# Editing a minibinder against a gamma-butyrobetaine hydroxylase-like domain

Our target was a gamma-butyrobetaine hydroxylase-like N-terminal domain-containing protein from Planctomycetia, or possibly just one domain of it.

Here is the target sequence: MLIPSSLERTERGLRIAWSDGQVREYSARELRDACPCATCREKHAAPEPPPTMLPVLSAAEARPLSIEGMRPVGSYAYAIKFSDGHGSGLFQFDLLRELGTAIES

And here is the starting design, a minibinder of 79 residues: GIVMEKSFDSELEALYFMMDYMFDRGWMDWGIFDPKKYLENDFERLSDGTYVKRPKDTNYLVYFYEKDGKYYVRVERLN

Here is the predicted structure of the unmutated complex.
């Protein structure tokens, strides 16, 4: 199983170096949108608004999003807190490896 | 006395286990943690290479060390 060997906060979110040597960058928005928690899964399953209707953003959703903190969970995941008031989402390492954008190391 | 000790073949696995153990007990705060930098910045390194920390306001010591190609996490309770 690939695991993070180092982590660094960036202006847009997070950079992870993985145990196979690949480096990936993640924006806070990308992680927030991919959060697998039960509340977020319920939102992902909800009917999408019509294509001609703009979503109404709360004040928290309109502000710049950032990562407030992370903690490891077991040897397999990070829980991540976001600045929009969302509690910790559990991001398994397998999920984090699928997300983000590989960059030149 | 010793309340927990566990060995690992991988340094990274040992570090993630240790941090998770400490979070579960309230001995760490949320942050962005590079596992090796956490050891370097938050633990005292002894002359034999062993890392040790007494979490704030506790009667425990947390040890991290390598022996015979394995990585150990040990927690001891002080009297």
């Amino acid at each position: 199983m690939l695991i993070p060997s180092s982590l660094e906060r960036t202006e847009r979110g997070l950079r992870i170096a993985w145990s196979d040597g690949q480096v990936r960058e993640y924006s806070a928005r990308e992680l927030r949108d991919a959060c697998p928690c039960a509340t977020c899964r319920e939102k992902h399953a909800a009917p999408e608004p019509p294509p001609t209707m703009l979503p109404v953003l709360s004040a928290a959703e309109a502000r710049p999003l950032s990562i407030e903190g992370m903690r490891p969970v077991g040897s397999y995941a990070y829980a991540i807190k976001f600045s929009d008031g969302h509690g910790s989402g559990l991001f398994q390492f397998d999920l984090l490896r699928e997300l983000g954008t590989a960059i030149e190391s | 006395g010793i309340v927990m000790e566990k060995s690992f073949d991988s340094e990274l696995e040992a570090l993630y286990f240790m941090m998770d153990y400490m979070f579960d007990r309230g001995w760490m705060d949320w942050g962005i943690f590079d596992p090796k930098k956490y050891l370097e910045n938050d633990f005292e390194r002894l002359s034999d290479g062993t890392y040790v920390k007494r979490p704030k306001d506790t009667n425990y010591l947390v040890y991290f060390y390598e022996k015979d190609g394995k990585y150990y996490v040990r927690v001891e309770r002080l009297n």

The site lay mostly on the target's strands and adjoining loops, around Ile3 to Arg9 and Ile67 to Lys81. The binder faced it with its first helix and the loop that follows.

A script chose the edits, and each variant was built from, and compared with, the best design so far, which I'll call the current lead. Every structure and every change in binding was computed, and none was measured at the bench.

## F33D

We began with F33D, in the binder's loop, and predicted binding was weaker. Phe33 had made a backbone hydrogen bond to the target's Tyr78, whereas Asp33 only grazed that residue. Farther off, the salt bridge between the binder's Asp24 and the target's Arg71 disappeared. Trading an aromatic ring for a small charged group may have unsettled the loop, and the starting design remained the current lead.

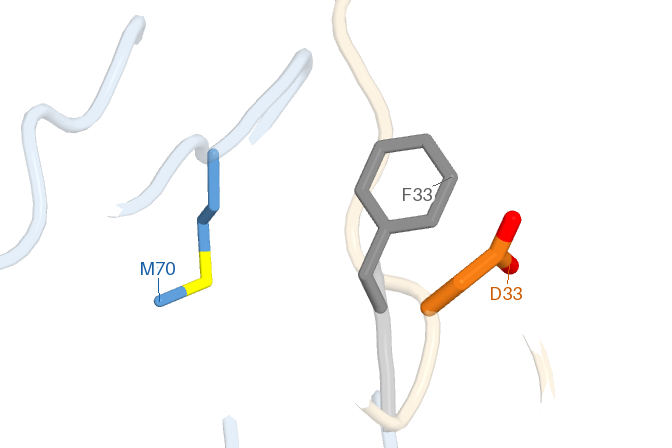
F33D near the target's Met70, with the old side chain in gray, the new one in orange and target residues in blue, as in all the close-ups. Each close-up shows one of several predicted models, with close polar atoms joined by dashes; the description keeps to bonds found in a majority of the models.

## F23S

F23S, in the helix, was predicted to weaken binding and was dropped. Phe23 had rested against the target's Arg71 and Pro72. Ser23 hydrogen-bonded to the backbone of that proline instead, while the binder's Asp20 lost its salt bridge to the arginine. A ring offers a broad face to both proline and arginine, and the new hydrogen bond probably could not replace it.

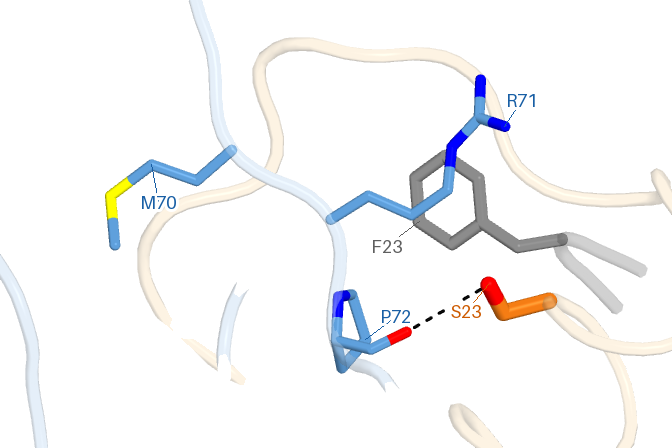
F23S beside the target's Met70, Arg71 and Pro72.

## F33Y

With F33Y, the design was predicted to bind better, and it became the current lead. Tyrosine keeps the ring and adds a hydroxyl, yet Tyr33 only brushed the target's Leu7 and Tyr78, and the backbone hydrogen bond to the latter was gone. The binder's Trp30 also lost touch with the target's Ser88. So the contacts did not explain this gain.

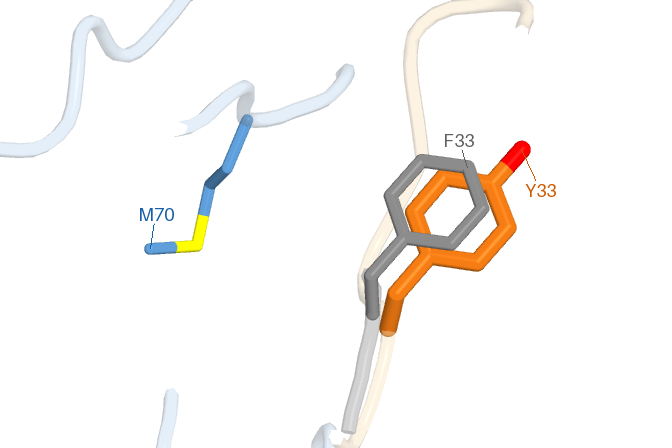
F33Y shown with the target's Met70.

## M19L, D24A and D34S

Next came M19L and D24A in the helix and D34S in the loop, together predicted to strengthen binding. Met19 had leaned on the target's Pro72, which Leu19 hardly reached. Ala24 gave up the salt bridge to the target's Arg71. Ser34, like the aspartate before it, lay against the target's Ser6 and hydrogen-bonded to the backbone of target Leu7.

The new contacts appeared elsewhere: the binder's Leu12 reached the target's Ile3, and the binder's Ile32 reached the target's Leu7 and Glu8. This variant alone could not tell us which edit helped, and all three went into the current lead.

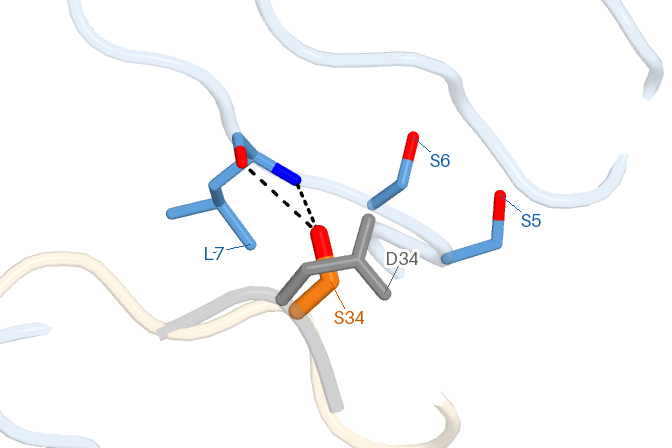
D34S alongside the target's Ser5, Ser6 and Leu7.

## L12T, D20M and S34W

The variant carrying L12T, D20M and S34W was expected to be a much weaker binder and was discarded. It could not be placed reliably on the target, so I can only describe what was replaced. Leu12 had covered the target's Ile3 and Ser5, Asp20 had bonded to the target's Arg71 and Gly74, and Ser34 had held the backbone of target Leu7. A shorter side chain, a missing charge or a bulky ring could each have been responsible.

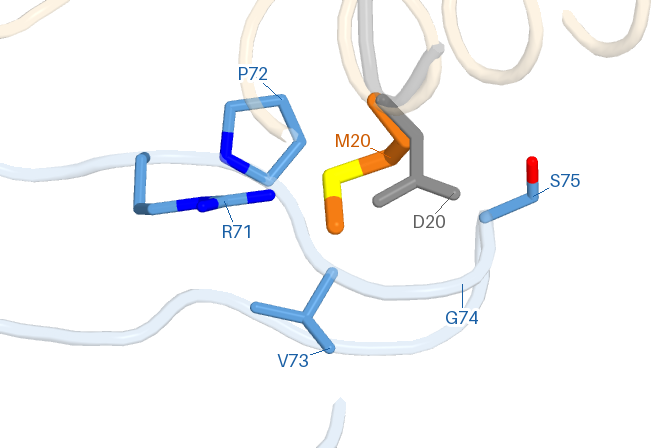
D20M near the target's Arg71 to Ser75, with the variant superimposed on the earlier design's pose.

## L19Q

Back in the helix, L19Q made predicted binding much weaker, so leucine stayed. Both side chains only skimmed the target's Pro72, which leaves the contacts with no explanation to offer. One possibility is that a nonpolar residue here supported the binder's own fold.

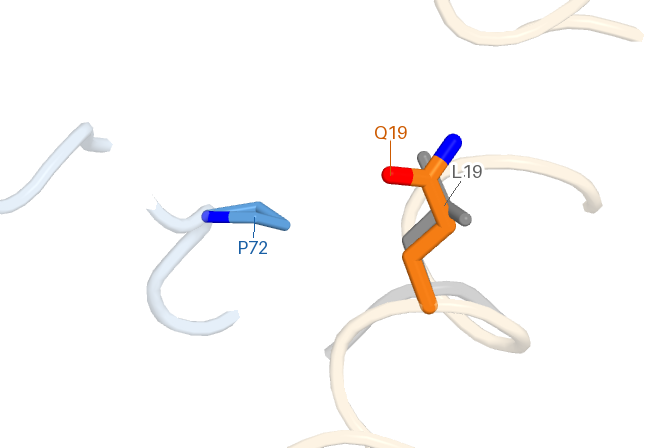
L19Q next to the target's Pro72.

## I32H

I32H, in the loop, was predicted to weaken binding sharply and was not kept. Ile32 had nestled among the target's Leu7, Glu8, Arg9, Leu14 and Met70, and of these His32 retained only the arginine. The binder's Asp20 also lost its salt bridge. Leucine and methionine make a greasy surface, which likely suited a branched hydrocarbon better than a flat, polar ring.

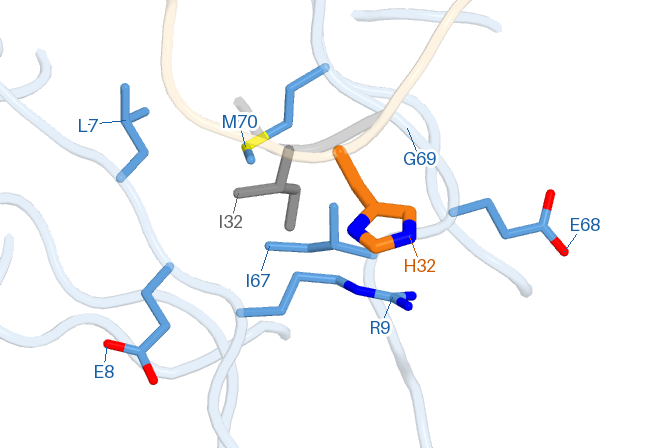
I32H among target residues including Leu7, Glu8, Arg9 and Met70.

## L12H, E13I and L19M

Three helix edits, L12H, E13I and L19M, gave a variant predicted to bind worse. His12 kept leucine's contacts with the target's Ile3 and Ser5. Where Glu13 had scarcely met the target, Ile13 lay against target Ser75 and made a backbone hydrogen bond to it. Met19 settled back onto the target's Pro72, but the binder's Tyr16 lost the target's Ile3.

Notice that added contacts did not guarantee a better prediction. The cost could not be assigned to any one edit, and none went forward.

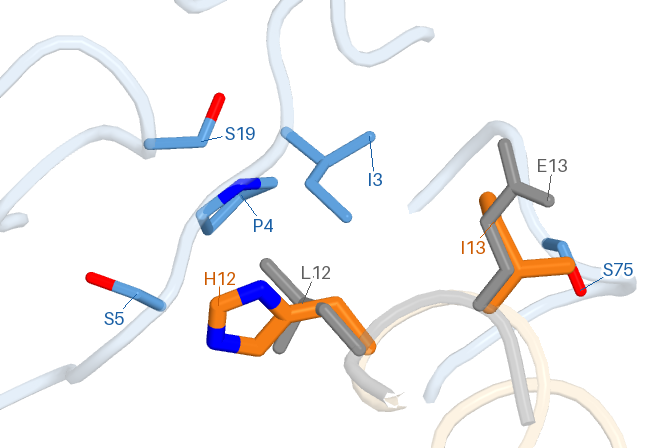
L12H and E13I with the target's Ile3, Pro4, Ser5, Ser19 and Ser75.

## L19S

The L19S variant was expected to be a far weaker binder, leaving the current lead in place. Ser19 actually made fuller contact with the target's Pro72 than leucine had. However, the binder's Tyr16 lost target Pro4, its Asp20 lost the salt bridge, and its Ile32 lost target Glu8. Taken with glutamine, this suggested that position 19 needed a hydrophobic side chain, perhaps to keep the helix seated.

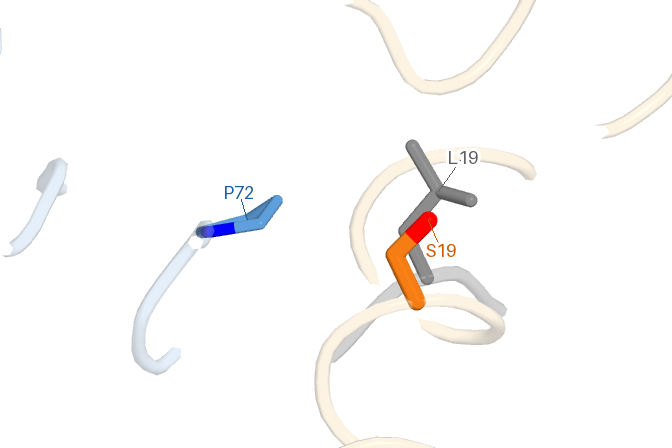
L19S beside the target's Pro72.

## Y16F, I32A and Y33E

When Y16F, I32A and Y33E were combined, predicted binding was far weaker, and all were dropped. No dependable arrangement of the complex emerged. Phe16 lacked the hydroxyl of Tyr16, a helix residue that had hydrogen-bonded to the target's Tyr78 and Pro4 backbone. Ala32 offered much less nonpolar surface, and Glu33 put a charge in place of a ring. Any of these might have mattered.

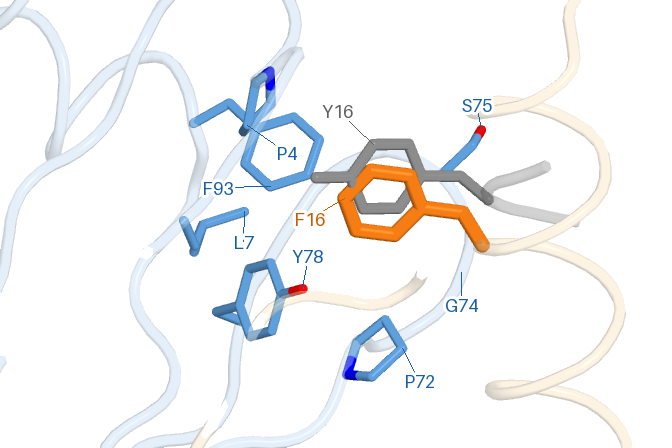
Y16F amid target residues including Pro4, Pro72, Tyr78 and Phe93.

## Y16R

On its own, Y16R was predicted to weaken binding greatly, so tyrosine was retained. Besides making its hydrogen bonds, Tyr16 had fitted among the target's Ile3, Pro4, Pro72, Ser75, Tyr78 and Phe93. The arginine variant had no trustworthy placement to inspect. I would infer that this largely nonpolar pocket was a poor home for a flexible, charged side chain.

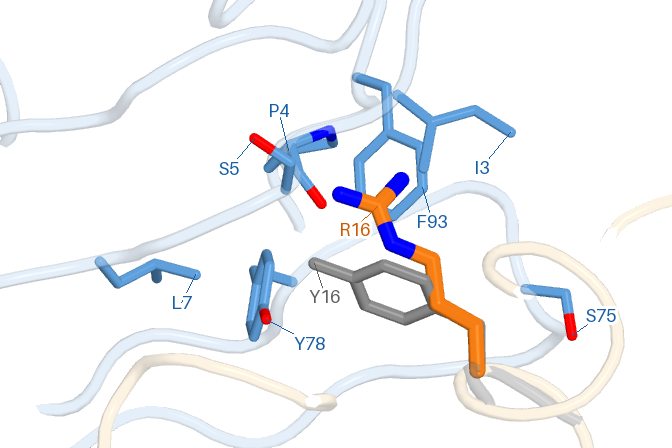
Y16R near the target's Ile3, Pro4, Tyr78 and Phe93, with the variant overlaid on the earlier design's pose.

## I32Q

With I32Q, the design was predicted to bind much worse and was set aside. Gln32 only brushed the target's Met70, abandoning the rest of isoleucine's patch. The binder's Tyr33 gained a backbone hydrogen bond to target Tyr78, but the binder's Asp20 lost its salt bridge. Like histidine, glutamine seemed too polar for this spot.

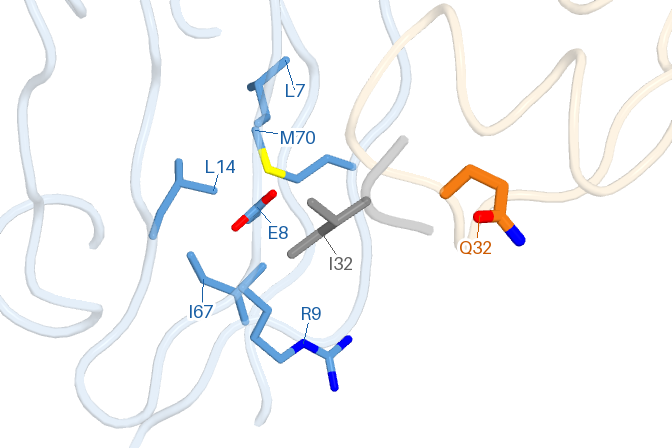
I32Q with the target's Leu7, Glu8, Arg9, Leu14, Ile67 and Met70.

## F17N, W30E and G31I

F17N in the helix, with W30E and G31I in the loop, left predicted binding much weaker, and none was kept. Position 17 stayed at the fringe of the target's Ser75. Trp30 had spread across the target's Gly69 to Arg71 and Ala79 to Lys81, whereas Glu30 found no consistent partner. Ile31 lost the backbone-to-backbone hydrogen bond that Gly31 had made with target Met70. The loop edits looked the likelier causes, though this variant could not separate the three.

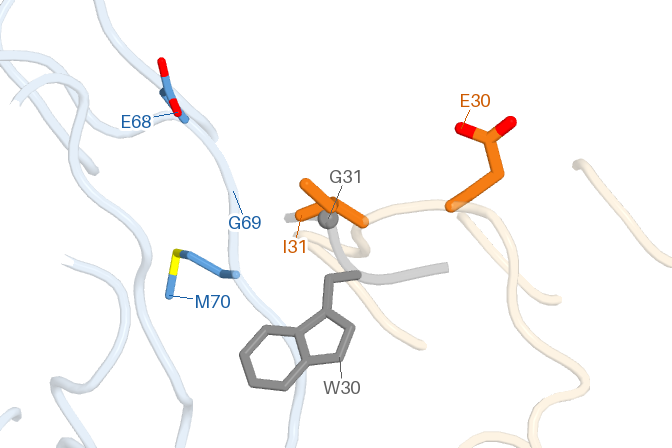
W30E and G31I by the target's Glu68, Gly69 and Met70, with the old binder superimposed on the new pose.

## A24D

A24D, a return to the starting residue, was predicted to strengthen binding and joined the current lead. Ala24 had hardly reached the target's Arg71, and Asp24 restored the salt bridge, setting a negative charge against a positive one. The earlier triple edit had therefore probably gained in spite of D24A.

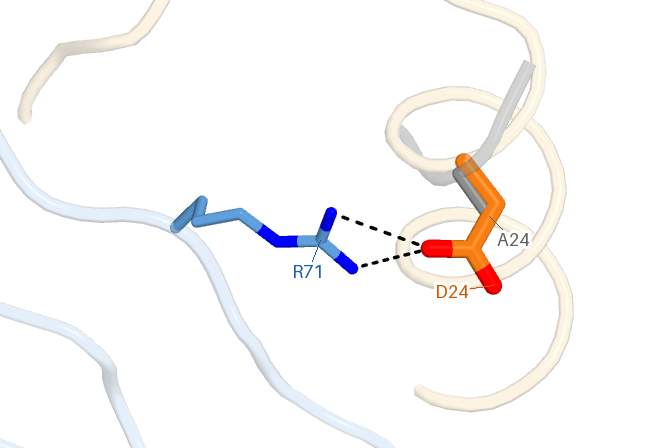
A24D facing the target's Arg71.

## D20A

One helical turn away, D20A gave a variant expected to be a much weaker binder, so aspartate stayed. Asp20 had formed a salt bridge with the target's Arg71, touched its Val73 and Gly74, and hydrogen-bonded to that glycine's backbone. Ala20 merely rested against the glycine. A methyl group can supply neither polar interaction, and the binder's Asp24 apparently could not compensate.

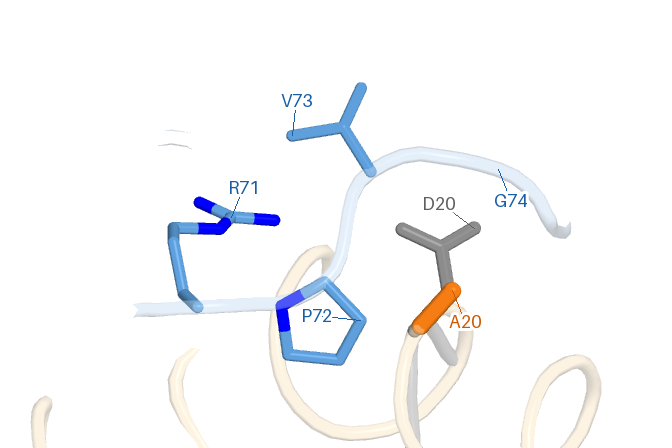
D20A beside the target's Arg71, Pro72, Val73 and Gly74.

## S34V

Predicted binding was far weaker with S34V, which was discarded. Val34 still met the target's Ser6 but lost the hydrogen bond to the backbone of target Leu7. Nearby, the binder's Ile32 slipped off the target's Glu8 and Leu14. Serine's small size and hydroxyl may have helped hold the loop against this strand.

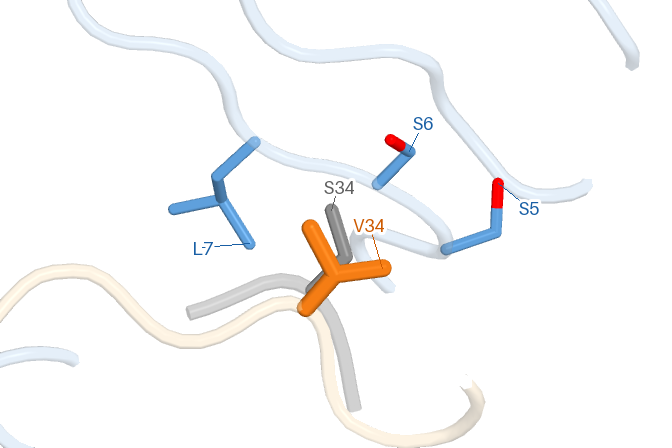
S34V along the target's Ser5, Ser6 and Leu7.

## G31H

The G31H variant was predicted to bind much worse, and glycine remained. His31 preserved the backbone hydrogen bond to the target's Met70. Yet the binder's Ile32 shifted from target Leu7 toward target Ile67 and Gly69, and the binder's Asp20 and Asp24 both lost their salt bridges to target Arg71. Glycine fits tight spaces and unusual backbone angles, so adding a side chain may have shifted the whole fit.

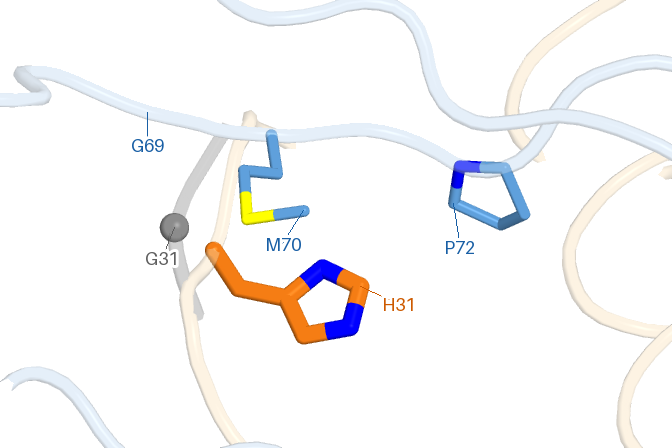
G31H near the target's Gly69, Met70 and Pro72.

## S34D

S34D, another return to a starting residue, was predicted to weaken binding greatly and was not kept. Asp34 touched the target's Ser6 without serine's hydrogen bond to target Leu7, and the binder's Ile32 lost target Glu8. Aspartate had made that hydrogen bond in the starting design, so its fit seemed to depend on the surrounding sequence. Still, the result suggested that D34S had contributed to the earlier gain.

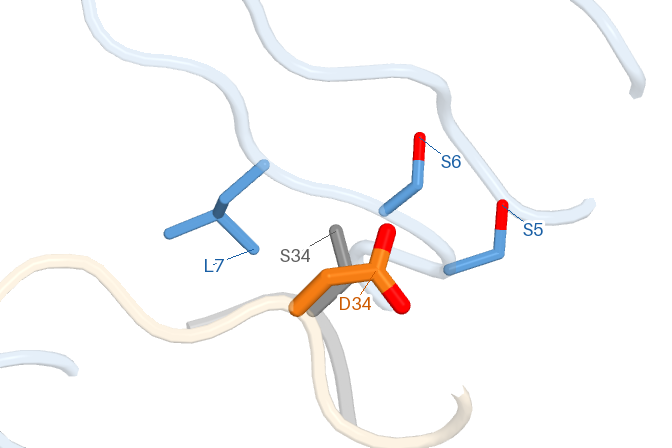
S34D next to the target's Ser5, Ser6 and Leu7.

## The design carrying M19L, F33Y and D34S

The best design overall was the one reached with A24D: GIVMEKSFDSELEALYFMLDYMFDRGWMDWGIYSPKKYLENDFERLSDGTYVKRPKDTNYLVYFYEKDGKYYVRVERLN

It differed from the start only by M19L, F33Y and D34S. It was predicted to bind far better than the starting design, and its interface was modelled with confidence.

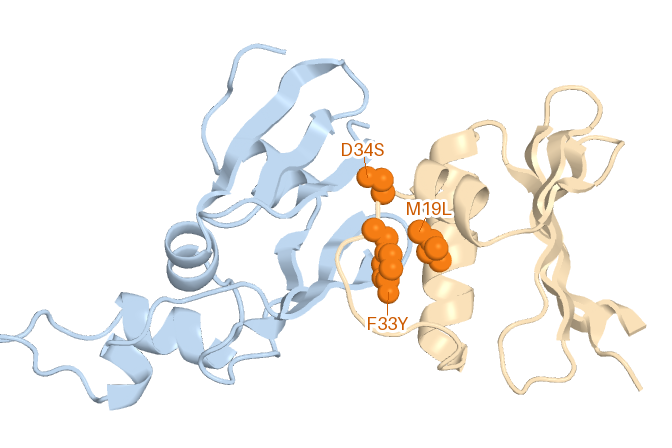
The whole final complex, with the target in pale blue, the binder in pale orange and the side chains changed by M19L, F33Y and D34S as orange spheres.

So what did this target want from a binder? On the helix, the predictions favored tyrosine at 16 for the pocket around the target's Pro4 and Tyr78, an aromatic ring at 23 against target Pro72, and aspartates at 20 and 24 facing target Arg71. In the loop, they favored glycine at 31 beside target Met70, a branched hydrophobic residue at 32, and a small serine at 34 bonding to the backbone of target Leu7. The binder's Trp30 and Leu12 also carried the interface, though neither was edited alone. Leucine at 19 and tyrosine at 33 belonged to the favored design despite little direct contact.

The predictions argued against polar side chains at 19 or 32, a positive charge at 16, a negative one at 33, and bulk at 31. They also disfavored serine at 23, valine or aspartate at 34, and removing either of the acids that faced the target's Arg71.